The site on the target, the putative catalytic core domain of a MazG NTP pyrophosphohydrolase from Oscillatoriales, posed a problem of mixed chemistry. A 93-residue minibinder had to cover a largely helical surface on which nonpolar side chains and glycines lay among hydroxyl and charged groups. All structures and outcomes were computed rather than measured, with the effect of each change inferred from a model of the complex.

Target sequence: MNLAEYQQQAEKTYQPPSNLENSLAYITWVLGVSAKAGELSWRVTQLINESDGEMDYQTTLQIMDVMGFILWNMSQLASELKINLSDIAVSNLQKVAQLDNP

Starting binder: MVEALKNIVEKAKEVVANVERGVFSDEHNIQNYLLIEIVLKSTKKELKESEDEGDREEYEELIEELEELLEILEEMGYDEKGEEYLERIRRRR

Predicted complex (target, then binder):
């Protein structure tokens, strides 16, 4: 599955109603990213605190699920802004290639 | 509309839980507070404009939940910091 196909499939999972104010549409996805970013940070902190940094099965699966929701919310925000997720990825790789320490 | 606002409120609950865990910077917490405040204002507007008794009951419940979330953040001082933040970004130097 490529990023364009992922973005199309993610759009089918949920779309805000057309009468939702633009500010609320953006807030939906931004709060979603914030919620899952916080969960990601918390789970990595647990890993360091409880396992001395060694990855276990359940923590790995939980991190993967959280990363999936971060991607989903970012893809939905891209759709809201009418930006292709693939263009975001290409633009970012170009910028990272220019940085010594990203 | 009700379902869309329920969705946002569920995300707001997770965000506030993260704020209580201390995983965000103060600036990030301030920004989340301001966004949740906008959601509360919009939900109150929907309640005021709605004539459907079932929807009105749902909006009232969402408002209660949002006010509880904002109260948590306000006890942490983010109402005052939010006002200072907005004044800072309005004043160009």
């Amino acid at each position: 599955m490529n990023l364009a196909e992922y973005q199309q499939q993610a759009e089918k999972t949920y779309q805000p109603p057309s009468n939702l104010e633009n500010s609320l549409a953006y807030i939906t996805w931004v709060l979603g990213v914030s919620a899952k970013a916080g969960e990601l940070s918390w789970r990595v902190t647990q890993l360091i605190n409880e396992s001395d940094g060694e990855m276990d099965y359940q923590t790995t699966l939980q991190i993967m699920d959280v990363m999936g929701f971060i991607l989903w919310n970012m893809s939905q925000l891209a759709s809201e802004l009418k930006i292709n997720l693939s263009d975001i990825a290409v633009s970012n790789l170009q910028k990272v290639a220019q940085l010594d320490n990203p | 509309m009700v379902e869309a606002l329920k969705n946002i409120v569920e995300k707001a609950k997770e965000v506030v839980a993260n704020v209580e865990r201390g995983v965000f910077s103060d600036e990030h917490n301030i920004q989340n507070y301001l966004l949740i405040e906008i959601v509360l204002k919009s939900t109150k507007k929907e309640l005021k404009e709605s004539e459907d008794e079932g929807d009105r009951e749902e909006y009232e419940e969402l408002i209660e939940e949002l006010e509880e979330l904002l109260e948590i953040l306000e006890e942490m001082g983010y109402d005052e910091k939010g006002e200072e933040y907005l004044e800072r970004i309005r004043r160009r130097r």

Each mutant carried two binder mutations and was compared with the template, the best design up to that point.

## Mutant 1

Under lysine 11 to arginine and arginine 21 to lysine, predicted affinity fell sharply. In the first helix, Lys11 had lain against target Thr28, Leu31 and Gly32, hydrogen bonding to Asn73 and the Thr28 backbone, while Arg21 rested on target Trp42. Both mutations conserved charge, but the mutant could not be placed reliably, leaving the cause unresolved.

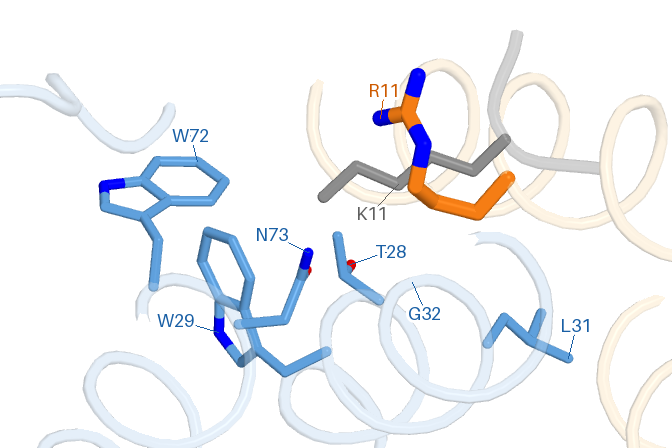
Lysine 11 to arginine near target Thr28, Leu31, Gly32 and Asn73, with the old side chain gray, the new one orange and target residues blue. These views use one predicted model apiece and draw its polar contacts as dashes; the text goes by what most predictions agree on, which may be fewer bonds.

## Mutant 2

Lysine 11 to leucine with phenylalanine 24 to tyrosine was a probable improvement and became the template. Leu11 gave up the lysine's hydrogen bonds but still covered target Thr28, Leu31 and Gly32, perhaps avoiding the cost of burying a charge. Tyr24, in the loop after the first helix, kept the contact with target Gly38 and added hydrogen bonds to the side chain and backbone of Ser34. Either could have accounted for the gain.

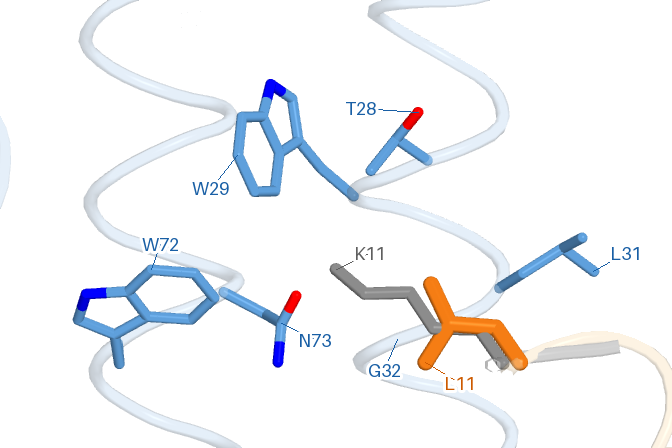
Lysine 11 to leucine beside target Thr28, Leu31, Gly32 and Asn73.

## Mutant 3

Leucine 5 to phenylalanine and asparagine 7 to tyrosine yielded a tighter predicted binder, and both were carried forward. The original first-helix residues had only grazed the target. Phe5 now lay against target Leu20 and Leu24, and Tyr7 against Thr28. The rings plausibly buried more nonpolar surface, although binder Ile8 lost its hold on target Leu24.

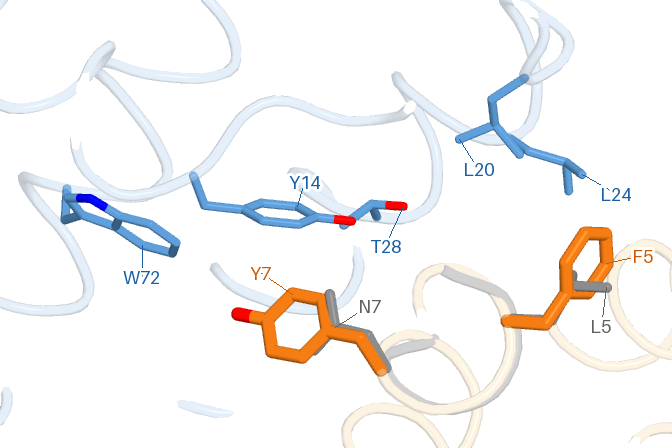
Leucine 5 to phenylalanine and asparagine 7 to tyrosine among target Tyr14, Leu20, Leu24 and Thr28.

## Mutant 4

With isoleucine 8 to methionine and glutamate 57 to lysine, modelled target engagement was comparable to that of the template, which was retained. Met8 kept the contact with target Thr28 and also reached Leu24, without evident benefit. Position 57, in the third helix, made no lasting contact with either charge.

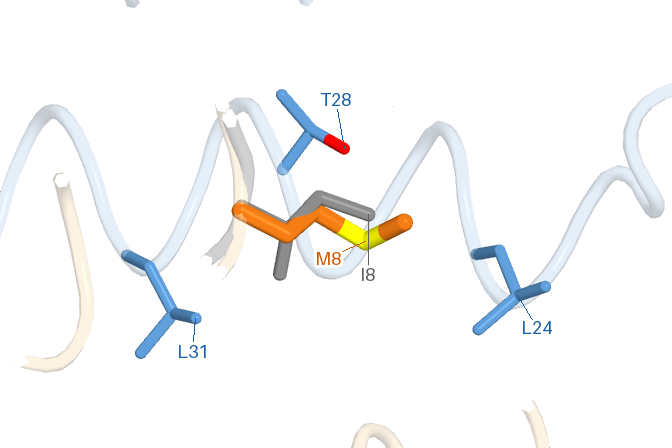
Isoleucine 8 to methionine near target Leu24, Thr28 and Leu31.

## Mutant 5

Leucine 11 to methionine with serine 42 to threonine probably made a worse binder. Met11 touched target Leu31 and Gly32 but lost Thr28, suggesting that branched leucine fitted better. Thr42, in the second helix, met target Leu24 as serine had. New contacts from binder Tyr7 and Ile8 did not compensate.

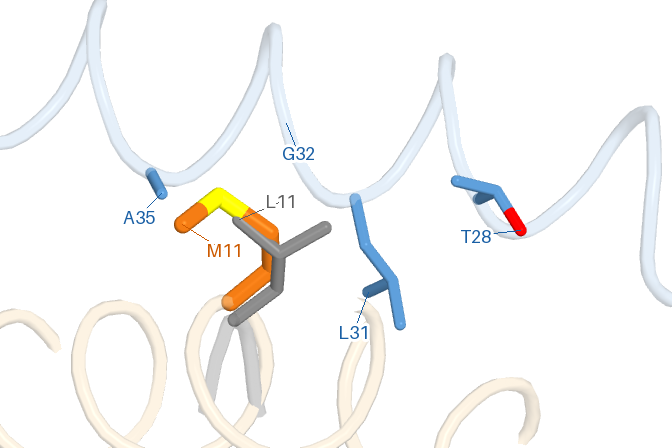
Leucine 11 to methionine beside target Thr28, Leu31 and Gly32.

## Mutant 6

When tyrosine 7 to alanine and arginine 21 to isoleucine were introduced, predicted binding declined. Tyr7 had rested on target Thr28 and Arg21 on target Trp42, and neither shorter replacement held a contact. Both positions may have needed reach, though their effects could not be separated.

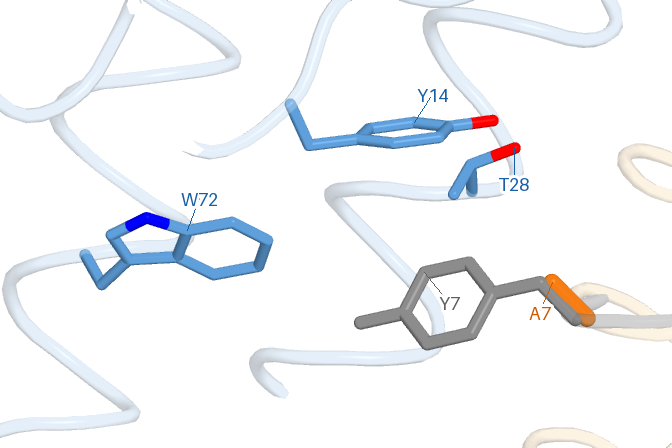
Tyrosine 7 to alanine near target Tyr14, Thr28 and Trp72.

## Mutant 7

Under leucine 11 to alanine and lysine 48 to arginine, computed affinity dropped steeply. Ala11 retained only target Leu31, losing Thr28 and Gly32. Position 48 stayed clear of the target in both forms, so an underfilled patch at position 11 was the likelier cause.

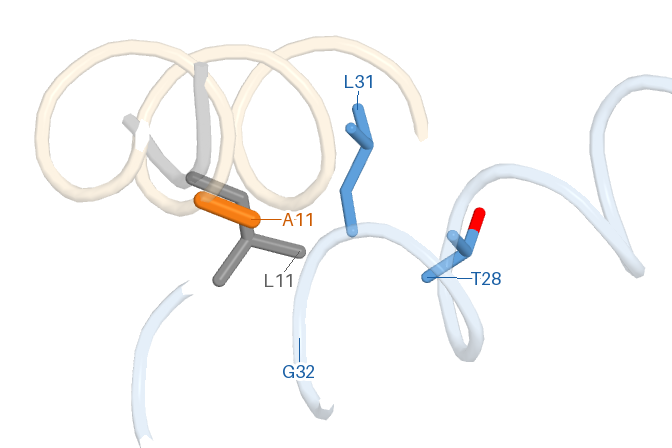
Leucine 11 to alanine opposite target Thr28, Leu31 and Gly32.

## Mutant 8

Leucine 35 to glutamate with serine 42 to proline, both in the second helix, was a probable improvement and became the template. Leu35 had pressed against target Ile27 and Leu31, which Glu35 only brushed, while Pro42 kept the contact with target Leu24. Binder Tyr24 and Asn32 each lost a hydrogen bond to target Ser34, and binder Lys45 lost its salt bridge to target Glu21. These contacts did not explain the gain.

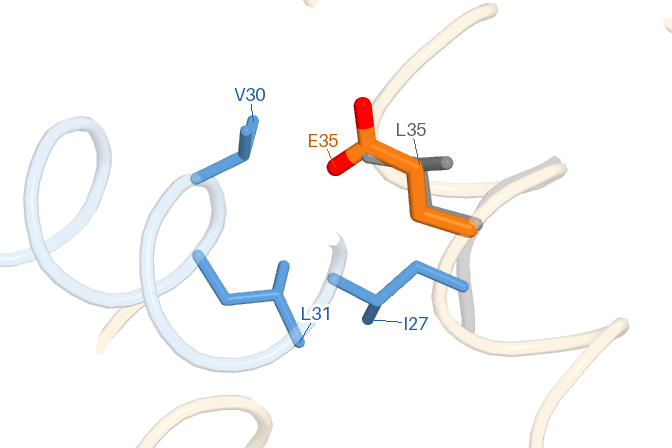
Leucine 35 to glutamate near target Ile27, Val30 and Leu31.

## Mutant 9

Valine 23 to alanine and histidine 28 to asparagine yielded a much looser predicted binder. In the loop, Ala23 kept target Gly38 but no longer reached Trp42. In the second helix, Asn28 lost the histidine's hydrogen bond to target Ser34. Both losses could have mattered, even though binder Tyr24 and Asn32 regained their bonds to that serine.

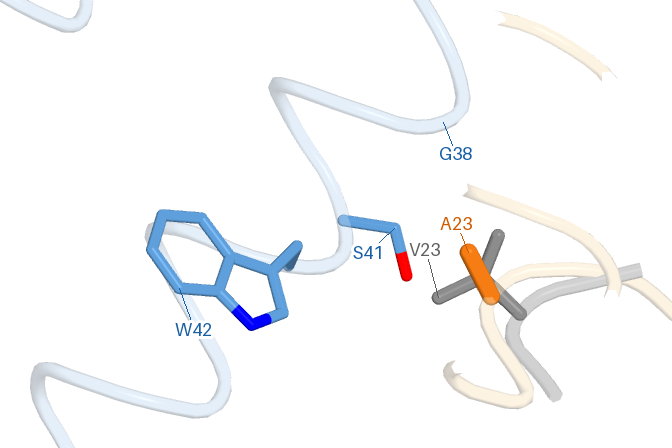
Valine 23 to alanine near target Gly38, Ser41 and Trp42.

## Mutant 10

With tyrosine 24 to phenylalanine and histidine 28 to phenylalanine, modelled engagement was reduced. Both original residues had hydrogen bonded to target Ser34, which phenylalanine side chains could not do. Phe24 instead lay on target Ala37 and Gly38 and Phe28 on Ser34, while binder Val23 lost its packing. The serine appeared to favor polar rings as partners.

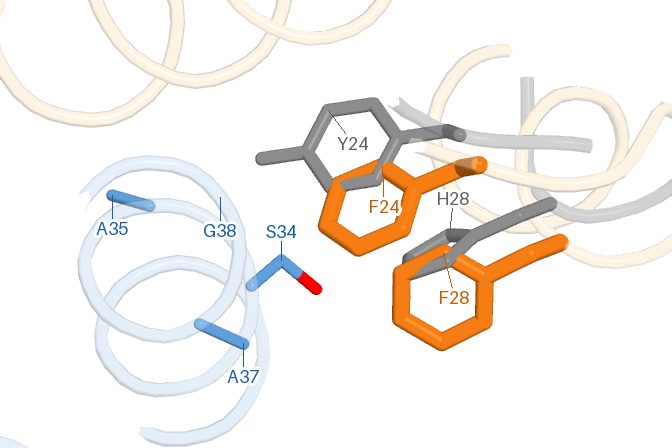
Tyrosine 24 to phenylalanine and histidine 28 to phenylalanine around target Ser34, Ala37 and Gly38.

## Mutant 11

Arginine 21 to alanine with isoleucine 38 to valine probably made a far worse binder. Val38, in the second helix, preserved the contact with target Ile27, whereas Ala21 lost Trp42. An arginine can lay its long chain and flat cationic group over an indole, so its removal was the more plausible cause.

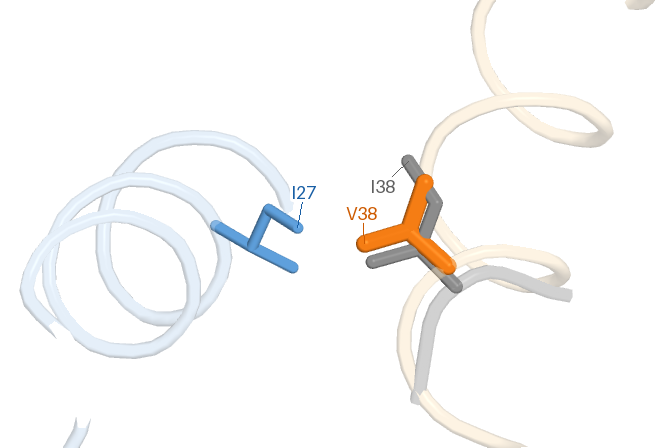
Isoleucine 38 to valine beside target Ile27.

## Mutant 12

When phenylalanine 5 to tyrosine and arginine 21 to phenylalanine were introduced, predicted binding declined severely. The first added a hydroxyl to the ring facing target Leu20 and Leu24, and the second removed the cation beside target Trp42. No dependable complex emerged to distinguish their effects.

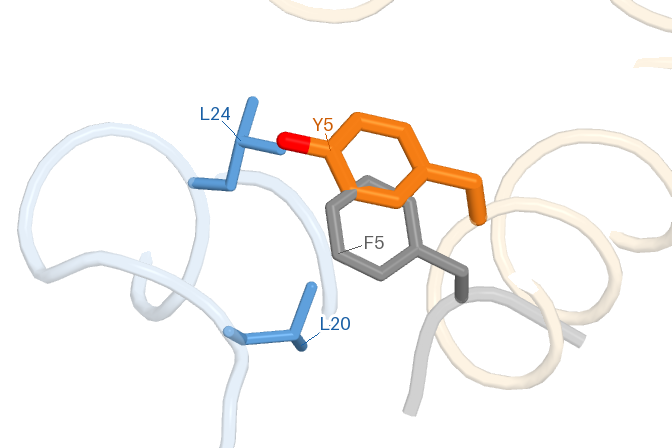
Phenylalanine 5 to tyrosine near target Leu20 and Leu24.

## Mutant 13

Under isoleucine 8 to phenylalanine and arginine 21 to tyrosine, expected affinity went down greatly. Phe8 made firmer contact with target Thr28 and Leu31 than isoleucine had, but binder Phe5 lost target Leu24 and the binder's N terminus shifted. Tyr21 only skimmed target Trp42, suggesting that a ring was a poor substitute for arginine.

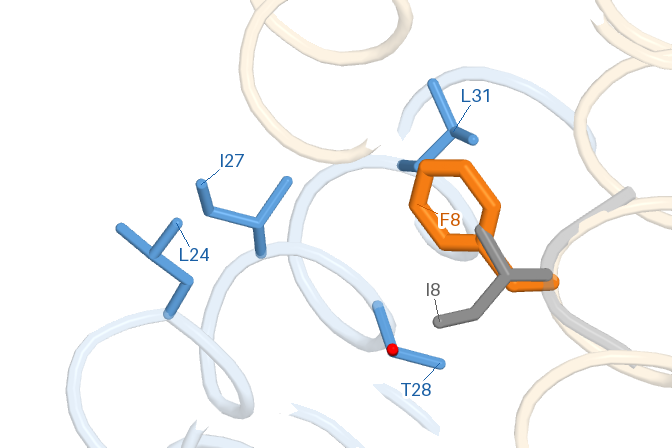
Isoleucine 8 to phenylalanine among target Leu24, Ile27, Thr28 and Leu31.

## Mutant 14

Leucine 11 to phenylalanine with tyrosine 24 to phenylalanine was a probable major impairment. It added bulk opposite target Thr28, Leu31 and Gly32 and removed the hydroxyl beside target Ser34. The mutant's placement was too uncertain to interpret its contacts.

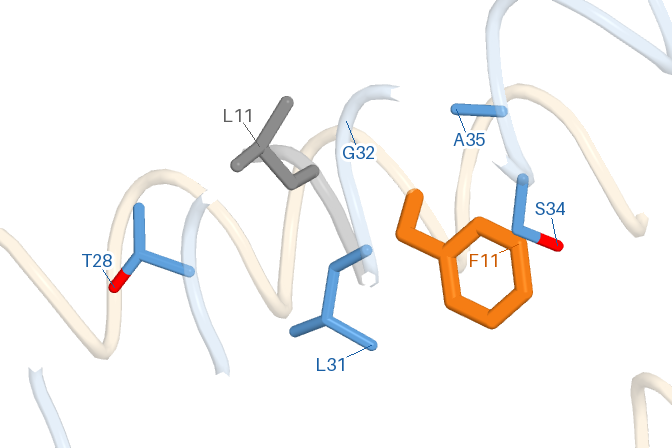
Leucine 11 to phenylalanine near target Thr28, Leu31 and Gly32.

## Mutant 15

Leucine 11 to phenylalanine and arginine 21 to lysine yielded a far looser predicted binder. Phe11 kept the leucine's partners and added target Trp29, and Lys21 still touched target Trp42, but binder Tyr7 lost target Thr28. The contacts explained little of so large a drop. The ring may have been too bulky, or lysine a poor match for the indole.

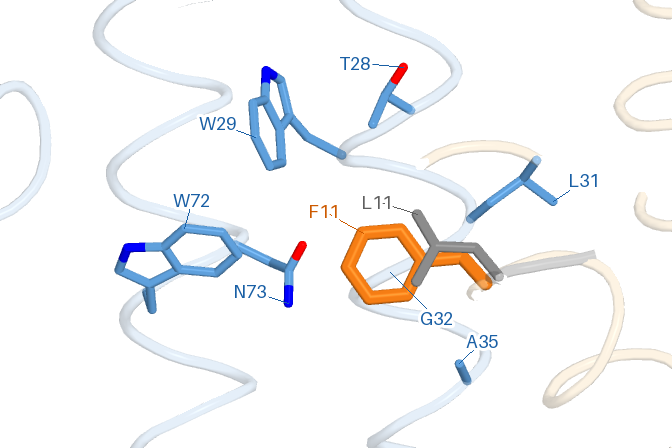
Leucine 11 to phenylalanine among target Thr28, Trp29, Leu31 and Gly32.

## Mutant 16

With leucine 11 to lysine and asparagine 18 to alanine, modelled engagement was greatly reduced. Lys11 touched target Leu31 and Gly32 but missed Thr28 and did not recover the starting design's hydrogen bonds. Further along the first helix, Ala18 lost the asparagine's hydrogen bond to the backbone of target Ala35 and most of its contact with Gly38. An unpartnered charge and a lost polar anchor could both have contributed.

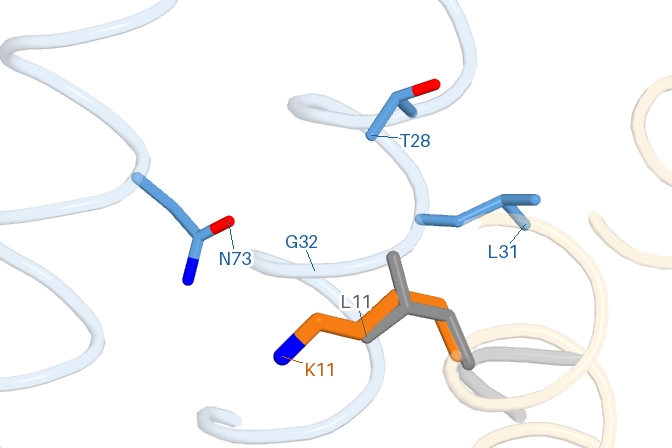
Leucine 11 to lysine near target Thr28, Leu31, Gly32 and Asn73.

## Mutant 17

Tyrosine 7 to asparagine with glutamate 35 to glutamine probably made a worse binder. Tyr7 had by then settled against target Tyr14 and Thr28, which Asn7 scarcely reached. Gln35 remained as peripheral as glutamate, so the lost ring was the more visible cause, though the lost charge could not be excluded.

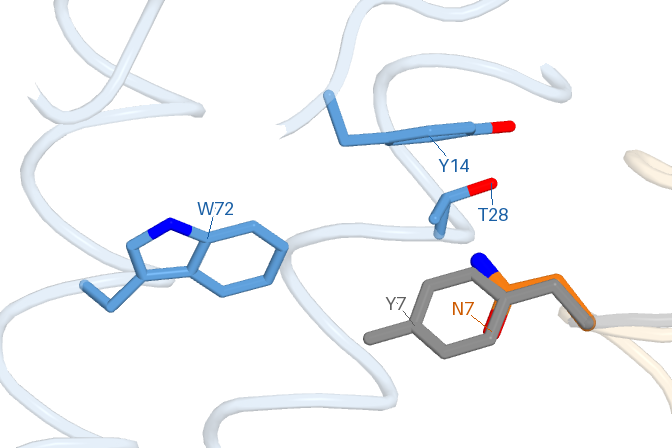
Tyrosine 7 to asparagine near target Tyr14, Thr28 and Trp72.

## Mutant 18

When methionine 1 to tyrosine and tyrosine 24 to aspartate were introduced, predicted binding fell steeply. The terminal Met1 had lain on target Asn19 and Leu20, and Tyr24 on target Ser34 and Gly38. A short carboxylate was unlikely to replace that ring, but without a reliable model of the complex this remained conjecture.

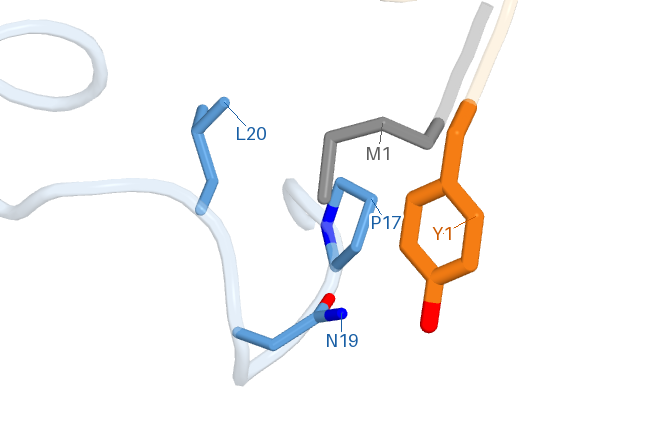
Methionine 1 to tyrosine, laid onto the template's pose, near target Pro17, Asn19 and Leu20.

## Mutant 19

Under tyrosine 7 to phenylalanine and glutamate 35 to aspartate, predicted affinity went down. Phe7 kept target Tyr14 and Thr28 and added Trp29 and Trp72, while Asp35, like glutamate, only brushed target Ile27, Val30 and Leu31. Binder Tyr24 and Asn32 also regained hydrogen bonds to target Ser34. The added contacts left the decline unexplained.

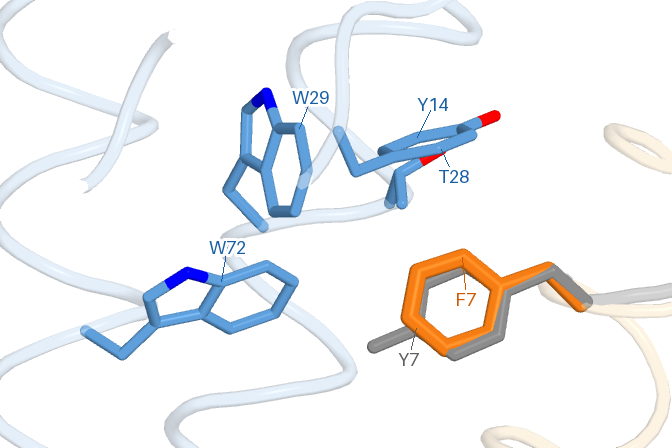
Tyrosine 7 to phenylalanine among target Tyr14, Thr28, Trp29 and Trp72.

## Final design and site preferences

Mutant 8 was the best design overall, with a confidently modelled interface and far better predicted binding than the start. It carried Phe5, Tyr7, Leu11, Tyr24, Glu35 and Pro42.

Final binder: MVEAFKYIVELAKEVVANVERGVYSDEHNIQNYLEIEIVLKPTKKELKESEDEGDREEYEELIEELEELLEILEEMGYDEKGEEYLERIRRRR

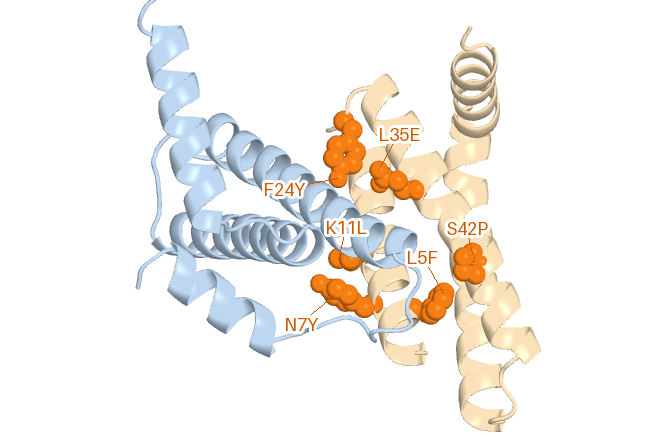
The final complex, with the target pale blue, the binder pale orange and side chains differing from the start as orange spheres.

The predictions favored an interface carried mainly by the binder's first helix and following loop, although paired mutations left individual contributions uncertain. At one end they favored aromatic rings, with Phe5 on target Leu20 and Leu24 and Tyr7 on target Tyr14 and Thr28. In the middle, position 11 suited a medium, branched, nonpolar side chain over target Thr28, Leu31 and Gly32.

Toward the other end, the favored binder kept Asn18 bonded to the target Ala35 backbone, the polar rings of Tyr24 and His28 at target Ser34, and Arg21 and Val23 on target Trp42. Binder Glu14 paired with target Lys36, though it was never varied. In the second helix, Ile38 covered target Ile27, and Glu35 with Pro42 was favored for reasons that remained unclear.

The predictions argued against replacing Arg21, since every mutant that did so fared worse, and against smaller, bulkier, more flexible or charged substitutes for Leu11. They also disfavored shortening side chains that reached the target or stripping the polar groups from those facing its Ser34. Extra contacts alone did not reliably signal better predicted binding.